Target, the ribonuclease VapC from Actinomycetes: MTVHEAAVVDTNVIAALSRYDAAELPDRILITAITLGELSFGPHATEDPMRRAGRVGLLQHVEATFDPLPYDQSAARIYGQLCAAVRAAGREPRKRAVDLMIAATAVSNQLPLYTANPDDFKGTEGIVDVVGVGPKPNSL

Starting binder, a nanobody: QLQLVESGGGLVQAGGSMRLSCAASGTIYGATVGWHRQAPGKQRELVAKIFFDNTGYDDSVKGRFTISRDNTKNTVYLQMNSLKVEDTAVYYCAAYANTPSTSDYWGQGTQVTVSS

Predicted starting complex, target first:
């Protein structure tokens, strides 16, 4: 098994958790306060009552299940380092600021980051341990 | 402290079936629960795990093993079908809280022996 015992899982993976093979996820799944913030916006971002109800349910489930890692001064300083690394790799940090704040929180807690979009973190390889995950067959 | 007790192991013929149970002393809803196994001389490996309704299996057991949960009994099951000699191992139940400061909880294991 190549799966970590504990890791931060990004927002897109948490929001669609049933699409991922649980065996490819960390044993101890952790989220960040940034992810909670993104999920908290979800109900407000749709006009469809059925989608809103589903997003409220997701938010309630996440709040009952997880104790999110805070975004603190250590994470903020690491965020600056990640932005510099991303720009040095030819990418615009502003277009991925939320992802980099999540990654910075993971690094400040000495945890890897599980994401469906590892290419979004190009340039950060010496700072954050990024693990790519994809949806399981027939979940699309 | 959460305690986990495995049961249901024993001797079974190849091609047979067996169900393991992992009884928890308190609620395990919201925790990741996994079955691991360790054969003699080998590293412990994940067999199956469950988080709410999301399940996952090692490739070696897909289609043969099924993990499930009964929240009213705080119990996680491993249904093992089409057993092979290679499935012989001590099977451990583990629970992983989804918080940064909580230790993992492990049972003492149950032996499964598959004879040819």
């Amino acid at each position: 098994m190549t799966v970590h015992e504990a890791a931060v899982v990004d927002t897109n993976v948490i929001a669609a958790l049933s699409r991922y093979d649980a065996a490819e996820l960390p044993d101890r799944i952790l989220i960040t306060a940034i992810t909670l913030g993104e999920l908290s916006f979800g109900p407000h971002a749709t006009e469809d009552p059925m989608r809103r109800a589903g997003r409220v349910g997701l938010l309630q489930h996440v709040e009952a299940t997880f104790d999110p890692l805070p975004y603190d001064q250590s994470a903020a300083r690491i965020y600056g380092q990640l932005c510099a690394a991303v720009r040095a790799a030819g990418r615009e940090p502003r277009k991925r600021a939320v992802d980099l704040m999540i990654a910075a929180t993971a690094v400040s807690n000495q945890l890897p980051l599980y994401t469906a979009n590892p290419d979004d973190f190009k340039g950060t390889e010496g700072i954050v341990d990024v693990v790519g995950v994809g949806p399981k067959p027939n979940s699309l | 402290q959460l305690q986990l007790v495995e049961s249901g192991g024993g001797l079974v013929q190849a091609g047979g079936s067996m169900r393991l149970s992992c009884a928890a002393s308190g609620t395990i809803y919201g925790a990741t629960v996994g079955w691991h196994r360790q054969a003699p001389g080998k590293q412990r490996e994940l067999v199956a795990k469950i988080f709410f309704d999301n399940t996952g299996y090692d490739d070696s057991v897909k289609g043969r093993f099924t993990i499930s949960r009964d929240n009213t009994k705080n119990t996680v099951y491993l249904q093992m079908n089409s057993l092979k000699v290679e499935d012989t191992a001590v099977y451990y139940c583990a629970a992983y809280a989804n918080t940064p400061s909580t230790s993992d909880y492990w049972g003492q294991g149950t032996q499964v022996t598959v004879s040819s």

The site combines a largely nonpolar patch (target Leu17, Ile29, Thr65 and Phe66) with exposed backbone and the charged Glu5, Asp27 and Arg28. The binder's CDR2 covers the patch and pairs its Lys49 with target Asp27, while CDR3 runs past target Arg28 toward Asp67 and Leu69. Residues are numbered sequentially along each chain, not by an antibody scheme. All structures and outcomes here are computed predictions, untested by experiment.

Problem. Binder Asn54, in CDR2, hydrogen-bonds to the backbone of target Leu17 and Tyr20 and rests against Ala22. Is N54V a gain, a loss or neutral for binding?

Solution. A predicted gain, and this variant becomes the incumbent, the design on which the next step builds. Valine gives up the hydrogen bonds and packs against target Leu17 and Ala22, while binder Lys49 loses its bond to the backbone of target Pro26. A compact nonpolar group probably suits this edge of the patch better than an amide.

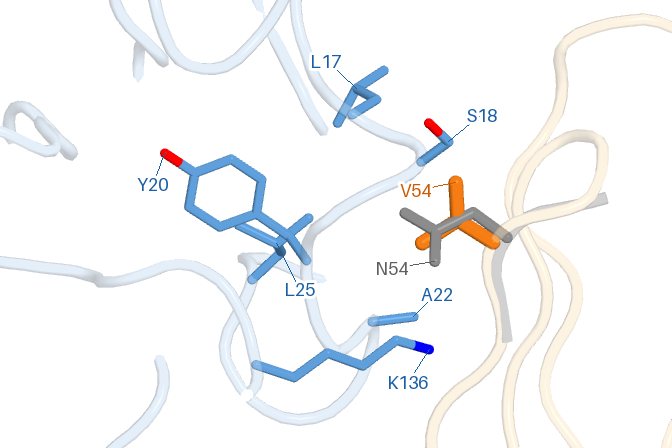
N54V, with the old side chain gray, the new one orange, and target residues including Leu17, Tyr20 and Ala22 blue. The close-ups each come from a single predicted structure, whose polar contacts are dashed; some don't hold up in repeat predictions, and the text doesn't count them.

Problem. Binder Tyr57 in CDR2 grazes target Asp21 and Ala23, and Asp104 in CDR3 lies near the like-charged target Glu5. Can Y57I with D104K be ordered without fear of losing binding?

Solution. No, predicted binding drops, and the incumbent stays. Ile57 remains peripheral, and Lys104 forms salt bridges with target Glu5 and Asp27, but binder Thr102 loses its backbone hydrogen bond to target Arg28. The new charge pairs may not repay that loss or the removal of the tyrosine.

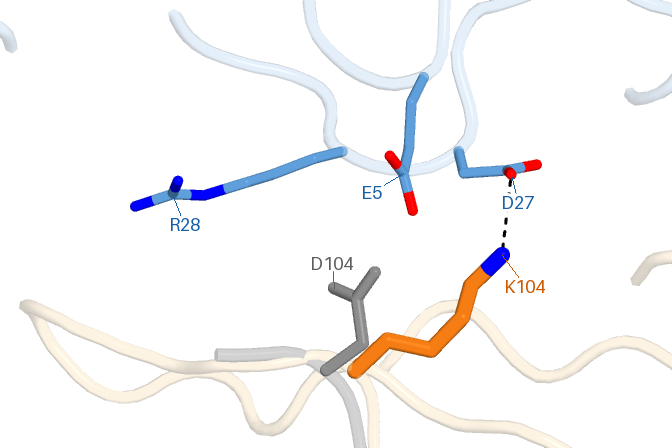
D104K beside target Glu5, Asp27 and Arg28.

Problem. Binder Val54 touches target Leu17 and Ala22. In CDR3, Pro100 meets target Leu69, and Ser101 has no lasting contact. What is the call on V54F, P100S and S101D together: keep, cut or indifferent?

Solution. Cut; modelled binding worsens sharply. The binder cannot be placed reliably, so there are no new contacts to interpret. Crowding at position 54 and a looser CDR3 are both possible causes.

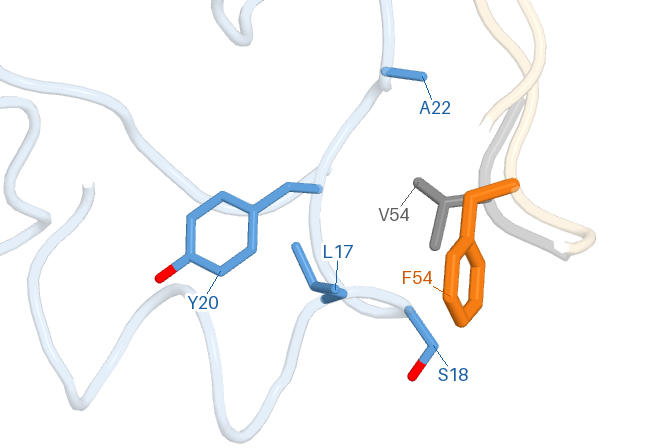
V54F among target Leu17, Ser18, Tyr20 and Ala22.

Problem. Binder Thr55 in CDR2 shares a backbone hydrogen bond with target Ala22, and binder Asp104 sits near target Glu5. Would binding be better or worse after T55L and D104Y?

Solution. Much worse, by prediction. Leu55 keeps the backbone bond, and Tyr104 hydrogen-bonds to target Glu5 while lying against it and Arg28. A backbone bond to Arg28 shifts from binder Thr102 to Ser101, suggesting a rearranged loop, but the contacts do not explain so large a drop.

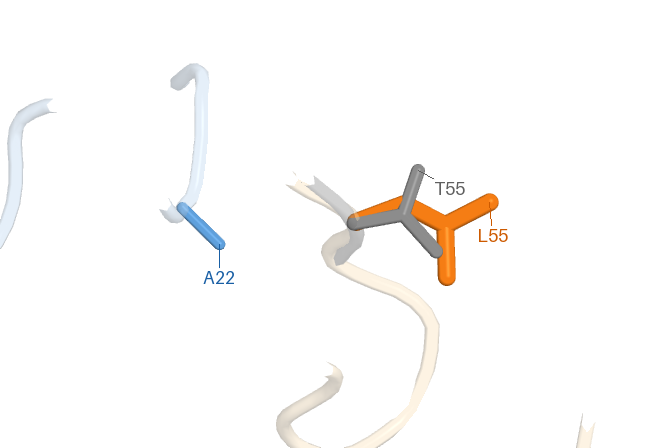
T55L next to target Ala22.

Problem. Binder Ser103, in CDR3, makes no consistent contact with the target. Does the S103P variant bind more tightly or more loosely than the incumbent?

Solution. Far more loosely, the prediction says, with no dependable bound arrangement. Proline restricts the backbone and removes its amide hydrogen, which the loop in this design may not accommodate.

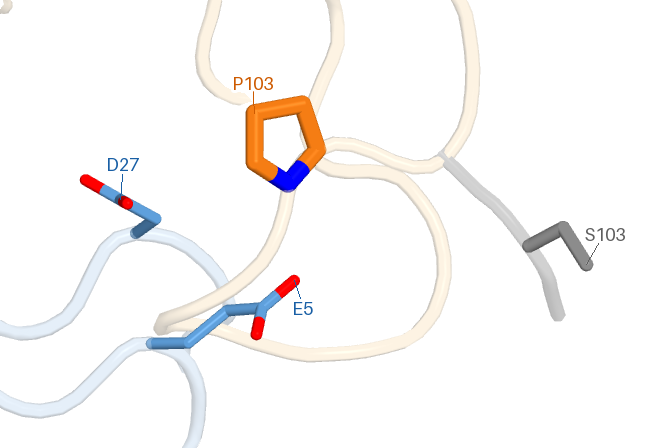
S103P laid onto the earlier design's pose, near target Glu5 and Asp27.

Problem. Binder Phe52 in CDR2 leans on target Thr65, Val54 on target Leu17 and Ala22, and Pro100 on target Leu69. Where does the combination of F52Q, V54W and P100I belong: stronger binder, weaker binder or no change?

Solution. A much weaker binder, as computed. Yet Gln52 hydrogen-bonds to target His61 and Thr65, Trp54 adds target Ser18 to its neighbours, and Ile100 adds target Asn109. These contacts do not account for the loss. Both steps with an aromatic at 54 fare badly, hinting at limited room, though neither isolates it.

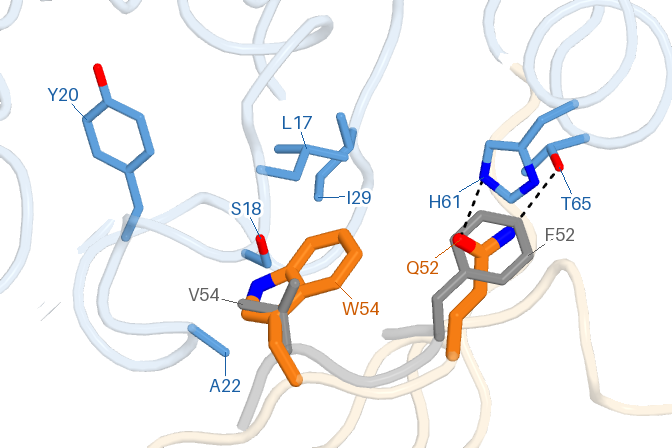
V54W and F52Q with target residues including Leu17, Ser18, His61 and Thr65.

Problem. Binder Phe51 in CDR2 sits on target Leu17, Ile29, Thr65 and Phe66, and binder Thr55 bonds to the backbone of target Ala22. Is F51M with T55S a gain, a loss or neutral?

Solution. A predicted loss. Ser55 preserves the backbone bond. Met51 keeps target Leu17 and Ile29 but trades Thr65 and Phe66 for Ala22 and Leu25. Binder Phe52 picks up target Leu17 and Phe66, and binder Tyr29 reaches target His61. A flexible methionine plausibly fills the patch less well than a ring, although T55S may contribute.

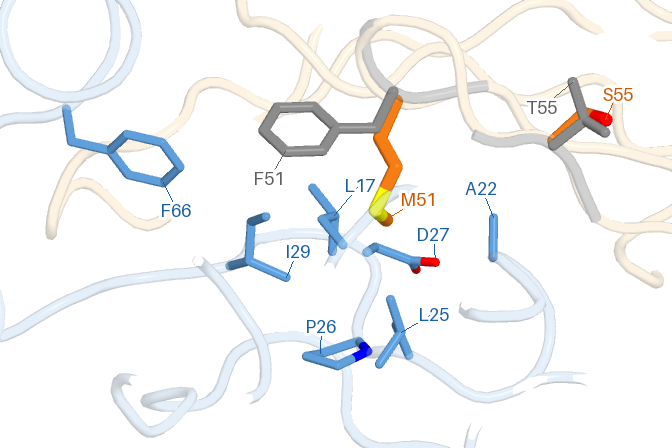
F51M and T55S with target residues including Leu17, Ala22, Ile29 and Phe66.

Problem. In CDR3, Asn98 hydrogen-bonds to the backbone of target Ile29 and touches Phe66, the Thr99 backbone bonds to target Arg28, and Ser101 has no regular partner. Is it safe for binding to order N98P, T99R and S101G together?

Solution. Yes, binding is expected to improve, and all three enter the incumbent. Pro98 lies against target Thr65 and Phe66, Arg99 lies against target Asp67, and Gly101 stays free. Binder Tyr96 also gains contact with target Glu5. Proline may extend the nonpolar cover while glycine eases the turn, but the credit cannot be divided.

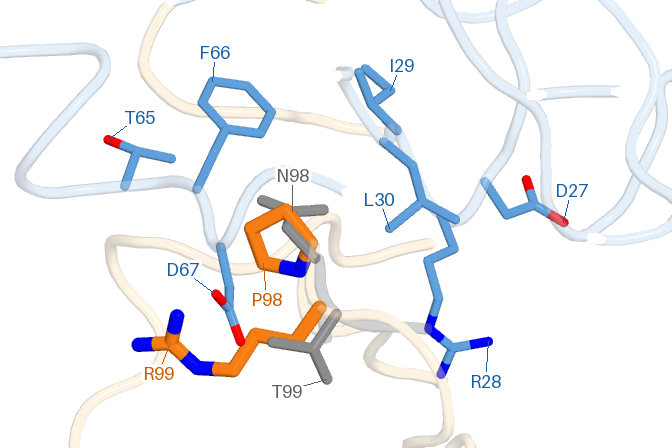
N98P and T99R with target residues including Arg28, Ile29, Thr65, Phe66 and Asp67.

Problem. Binder Gly56 in CDR2 only brushes target Asp21, Ala22 and Ala23. What is the call on G56Y: keep, cut or indifferent?

Solution. Cut; predicted binding is far worse, and the complex has no trustworthy geometry. There is probably too little space for a ring, or the backbone needs a shape that glycine adopts more easily.

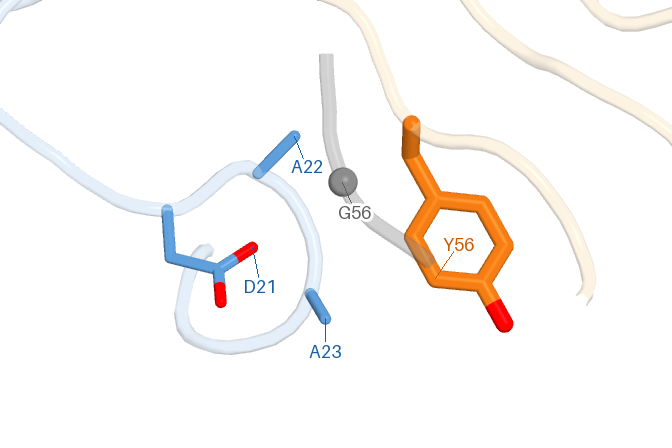
G56Y beside target Asp21, Ala22 and Ala23.

Problem. Binder Ala31 in CDR1 has no stable target contact, while the backbone of binder Ser103 now hydrogen-bonds to target Arg28. Would binding be better or worse after A31L and S103P?

Solution. Better, by prediction, and both are carried forward. Pro103 keeps the bond and Leu31 gains no steady partner, so contacts do not explain the gain. S103P alone was very damaging earlier. The remodelled CDR3 may now favor a shape that proline stabilizes, or Leu31 may supply the benefit from within the binder.

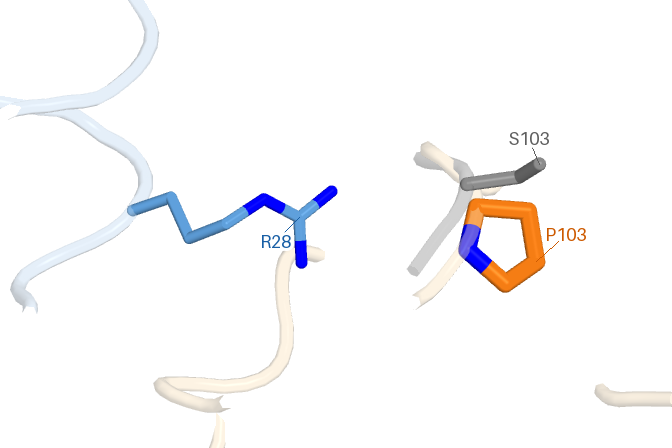
S103P next to target Arg28.

Problem. Binder Phe51 still spans target Leu17, Ile29, Thr65 and Phe66. Does the F51D variant hold the target more tightly or more loosely than the incumbent?

Solution. Much more loosely, as modelled, with no convincing placement of the binder. This lone substitution likely both empties the patch and puts a charge against nonpolar side chains that cannot compensate for its lost water.

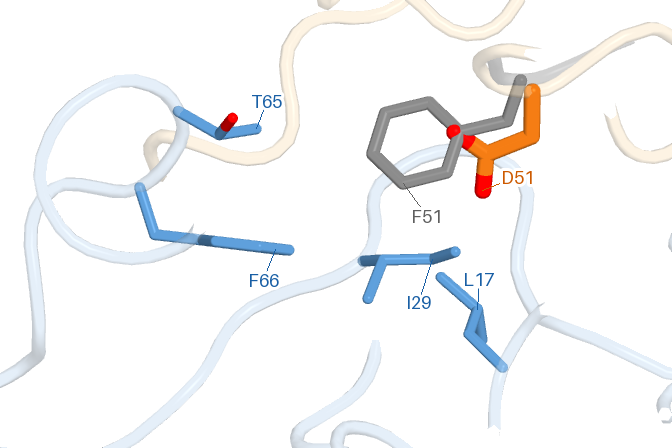
F51D laid onto the earlier design's pose, among target Leu17, Ile29, Thr65 and Phe66.

Problem. Binder Phe51 covers that same patch, and binder Arg99 touches target Asp67 and hydrogen-bonds to the backbone of Thr65. Which bin takes F51H with R99Q: stronger, weaker or no change?

Solution. Far weaker in the prediction, and again no reliable complex emerges. Histidine is flat but smaller and more polar than phenylalanine. A need for a broad nonpolar ring would fit every variant at 51, although R99Q may share the blame.

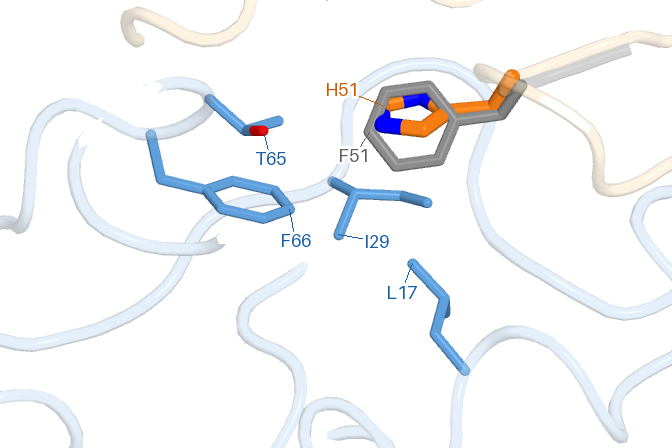
F51H among target Leu17, Ile29, Thr65 and Phe66.

Problem. Binder Phe52 rests on target His61 and Thr65, and binder Arg99 engages target Thr65 and Asp67. Is F52L with R99S a gain, a loss or neutral?

Solution. Neutral, as computed, so the incumbent stays. Leu52 retains target His61, while Ser99 only skims the surface. Binder Tyr29 gains contact with target His61, and binder Pro98 forms a backbone bond with target Asp67. Neither old side chain seems essential, though these new contacts may be compensating.

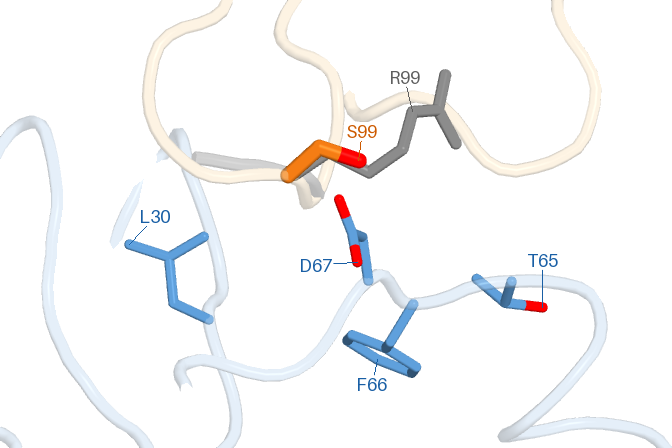
R99S near target Leu30, Thr65, Phe66 and Asp67.

Problem. Binder Phe52 contacts target His61 and Thr65, and the backbones of CDR3 Ala97 and Pro103 bond to target Arg28. Can F52P, A97Q and P103Q be ordered together without risk to binding?

Solution. No, binding is expected to fall steeply. Gln97 keeps its bond, but Gln103 hardly reaches target Arg28 and Pro52 retains only target Thr65. Binder Pro98 and Arg99 lose their packing. New contacts from binder Asp53 to target His61 and binder Pro100 to target Leu30 apparently cannot offset a displaced CDR3.

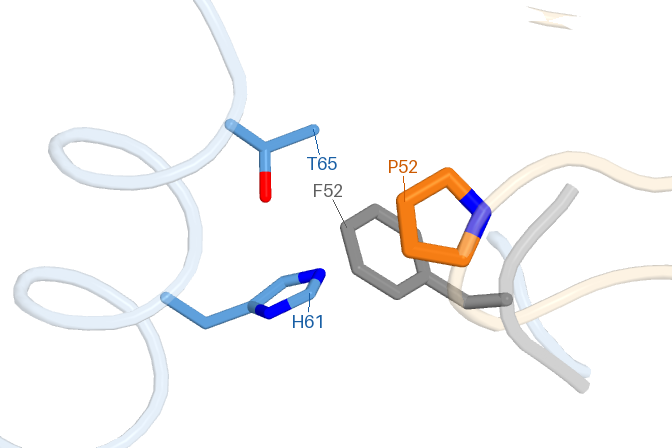
F52P beside target His61 and Thr65.

Problem. Binder Tyr29 and Leu31 in CDR1 have no persistent target contacts, and binder Pro98 lies on target Thr65 and Phe66. What is the call on Y29S, L31F and P98G: keep, cut or indifferent?

Solution. Cut; computed binding is much worse. Ser29 and Phe31 also lack steady contacts, and Gly98 exchanges the packing for a backbone bond with target Asp67. Losing proline's surface and stiffness is a plausible cause, though the CDR1 substitutions could act indirectly.

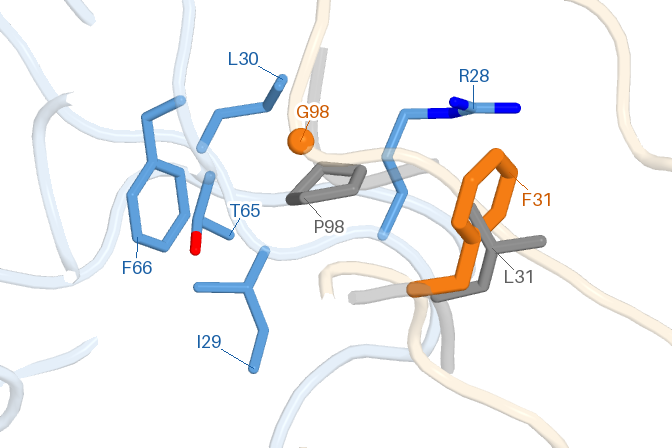
P98G and L31F with target residues including Ile29, Thr65 and Phe66.

The best design carries A31L, N54V, N98P, T99R, S101G and S103P. It is predicted to bind far better than the start, through a confidently modelled interface.

Final sequence: QLQLVESGGGLVQAGGSMRLSCAASGTIYGLTVGWHRQAPGKQRELVAKIFFDVTGYDDSVKGRFTISRDNTKNTVYLQMNSLKVEDTAVYYCAAYAPRPGTPDYWGQGTQVTVSS

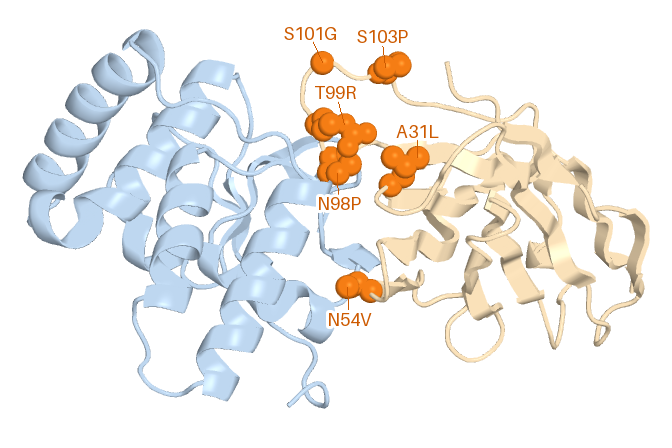
The whole final complex, with the target pale blue, the binder pale orange and side chains that differ from the start as orange spheres.

The predictions favor a binder that covers the target's nonpolar patch with well-fitted side chains: phenylalanine at 51 in the centre, a compact valine at 54 beside target Leu17 and Ala22, and probably proline at 98 against target Thr65 and Phe66. Binder positions 52 and 99 are more forgiving, accepting leucine and serine together.

Around this core, the favored design keeps polar anchors. Binder Lys49 and Thr32, neither of them varied, hold target Asp27. The binder backbone bonds to target Ala22 at position 55 and to target Arg28 at 97, 102 and 103. Proline at 103 is favored only in the design that also has Leu31 and the remodelled CDR3.

The predictions argue against a charge at 51 or bulk at 56. Less certainly, since these came with other substitutions, they also disfavor methionine or histidine at 51, aromatics at 54, and lysine or tyrosine in place of Asp104, which pairs with target Arg28 in the final design. Added contacts alone are a poor guide to predicted binding at this site.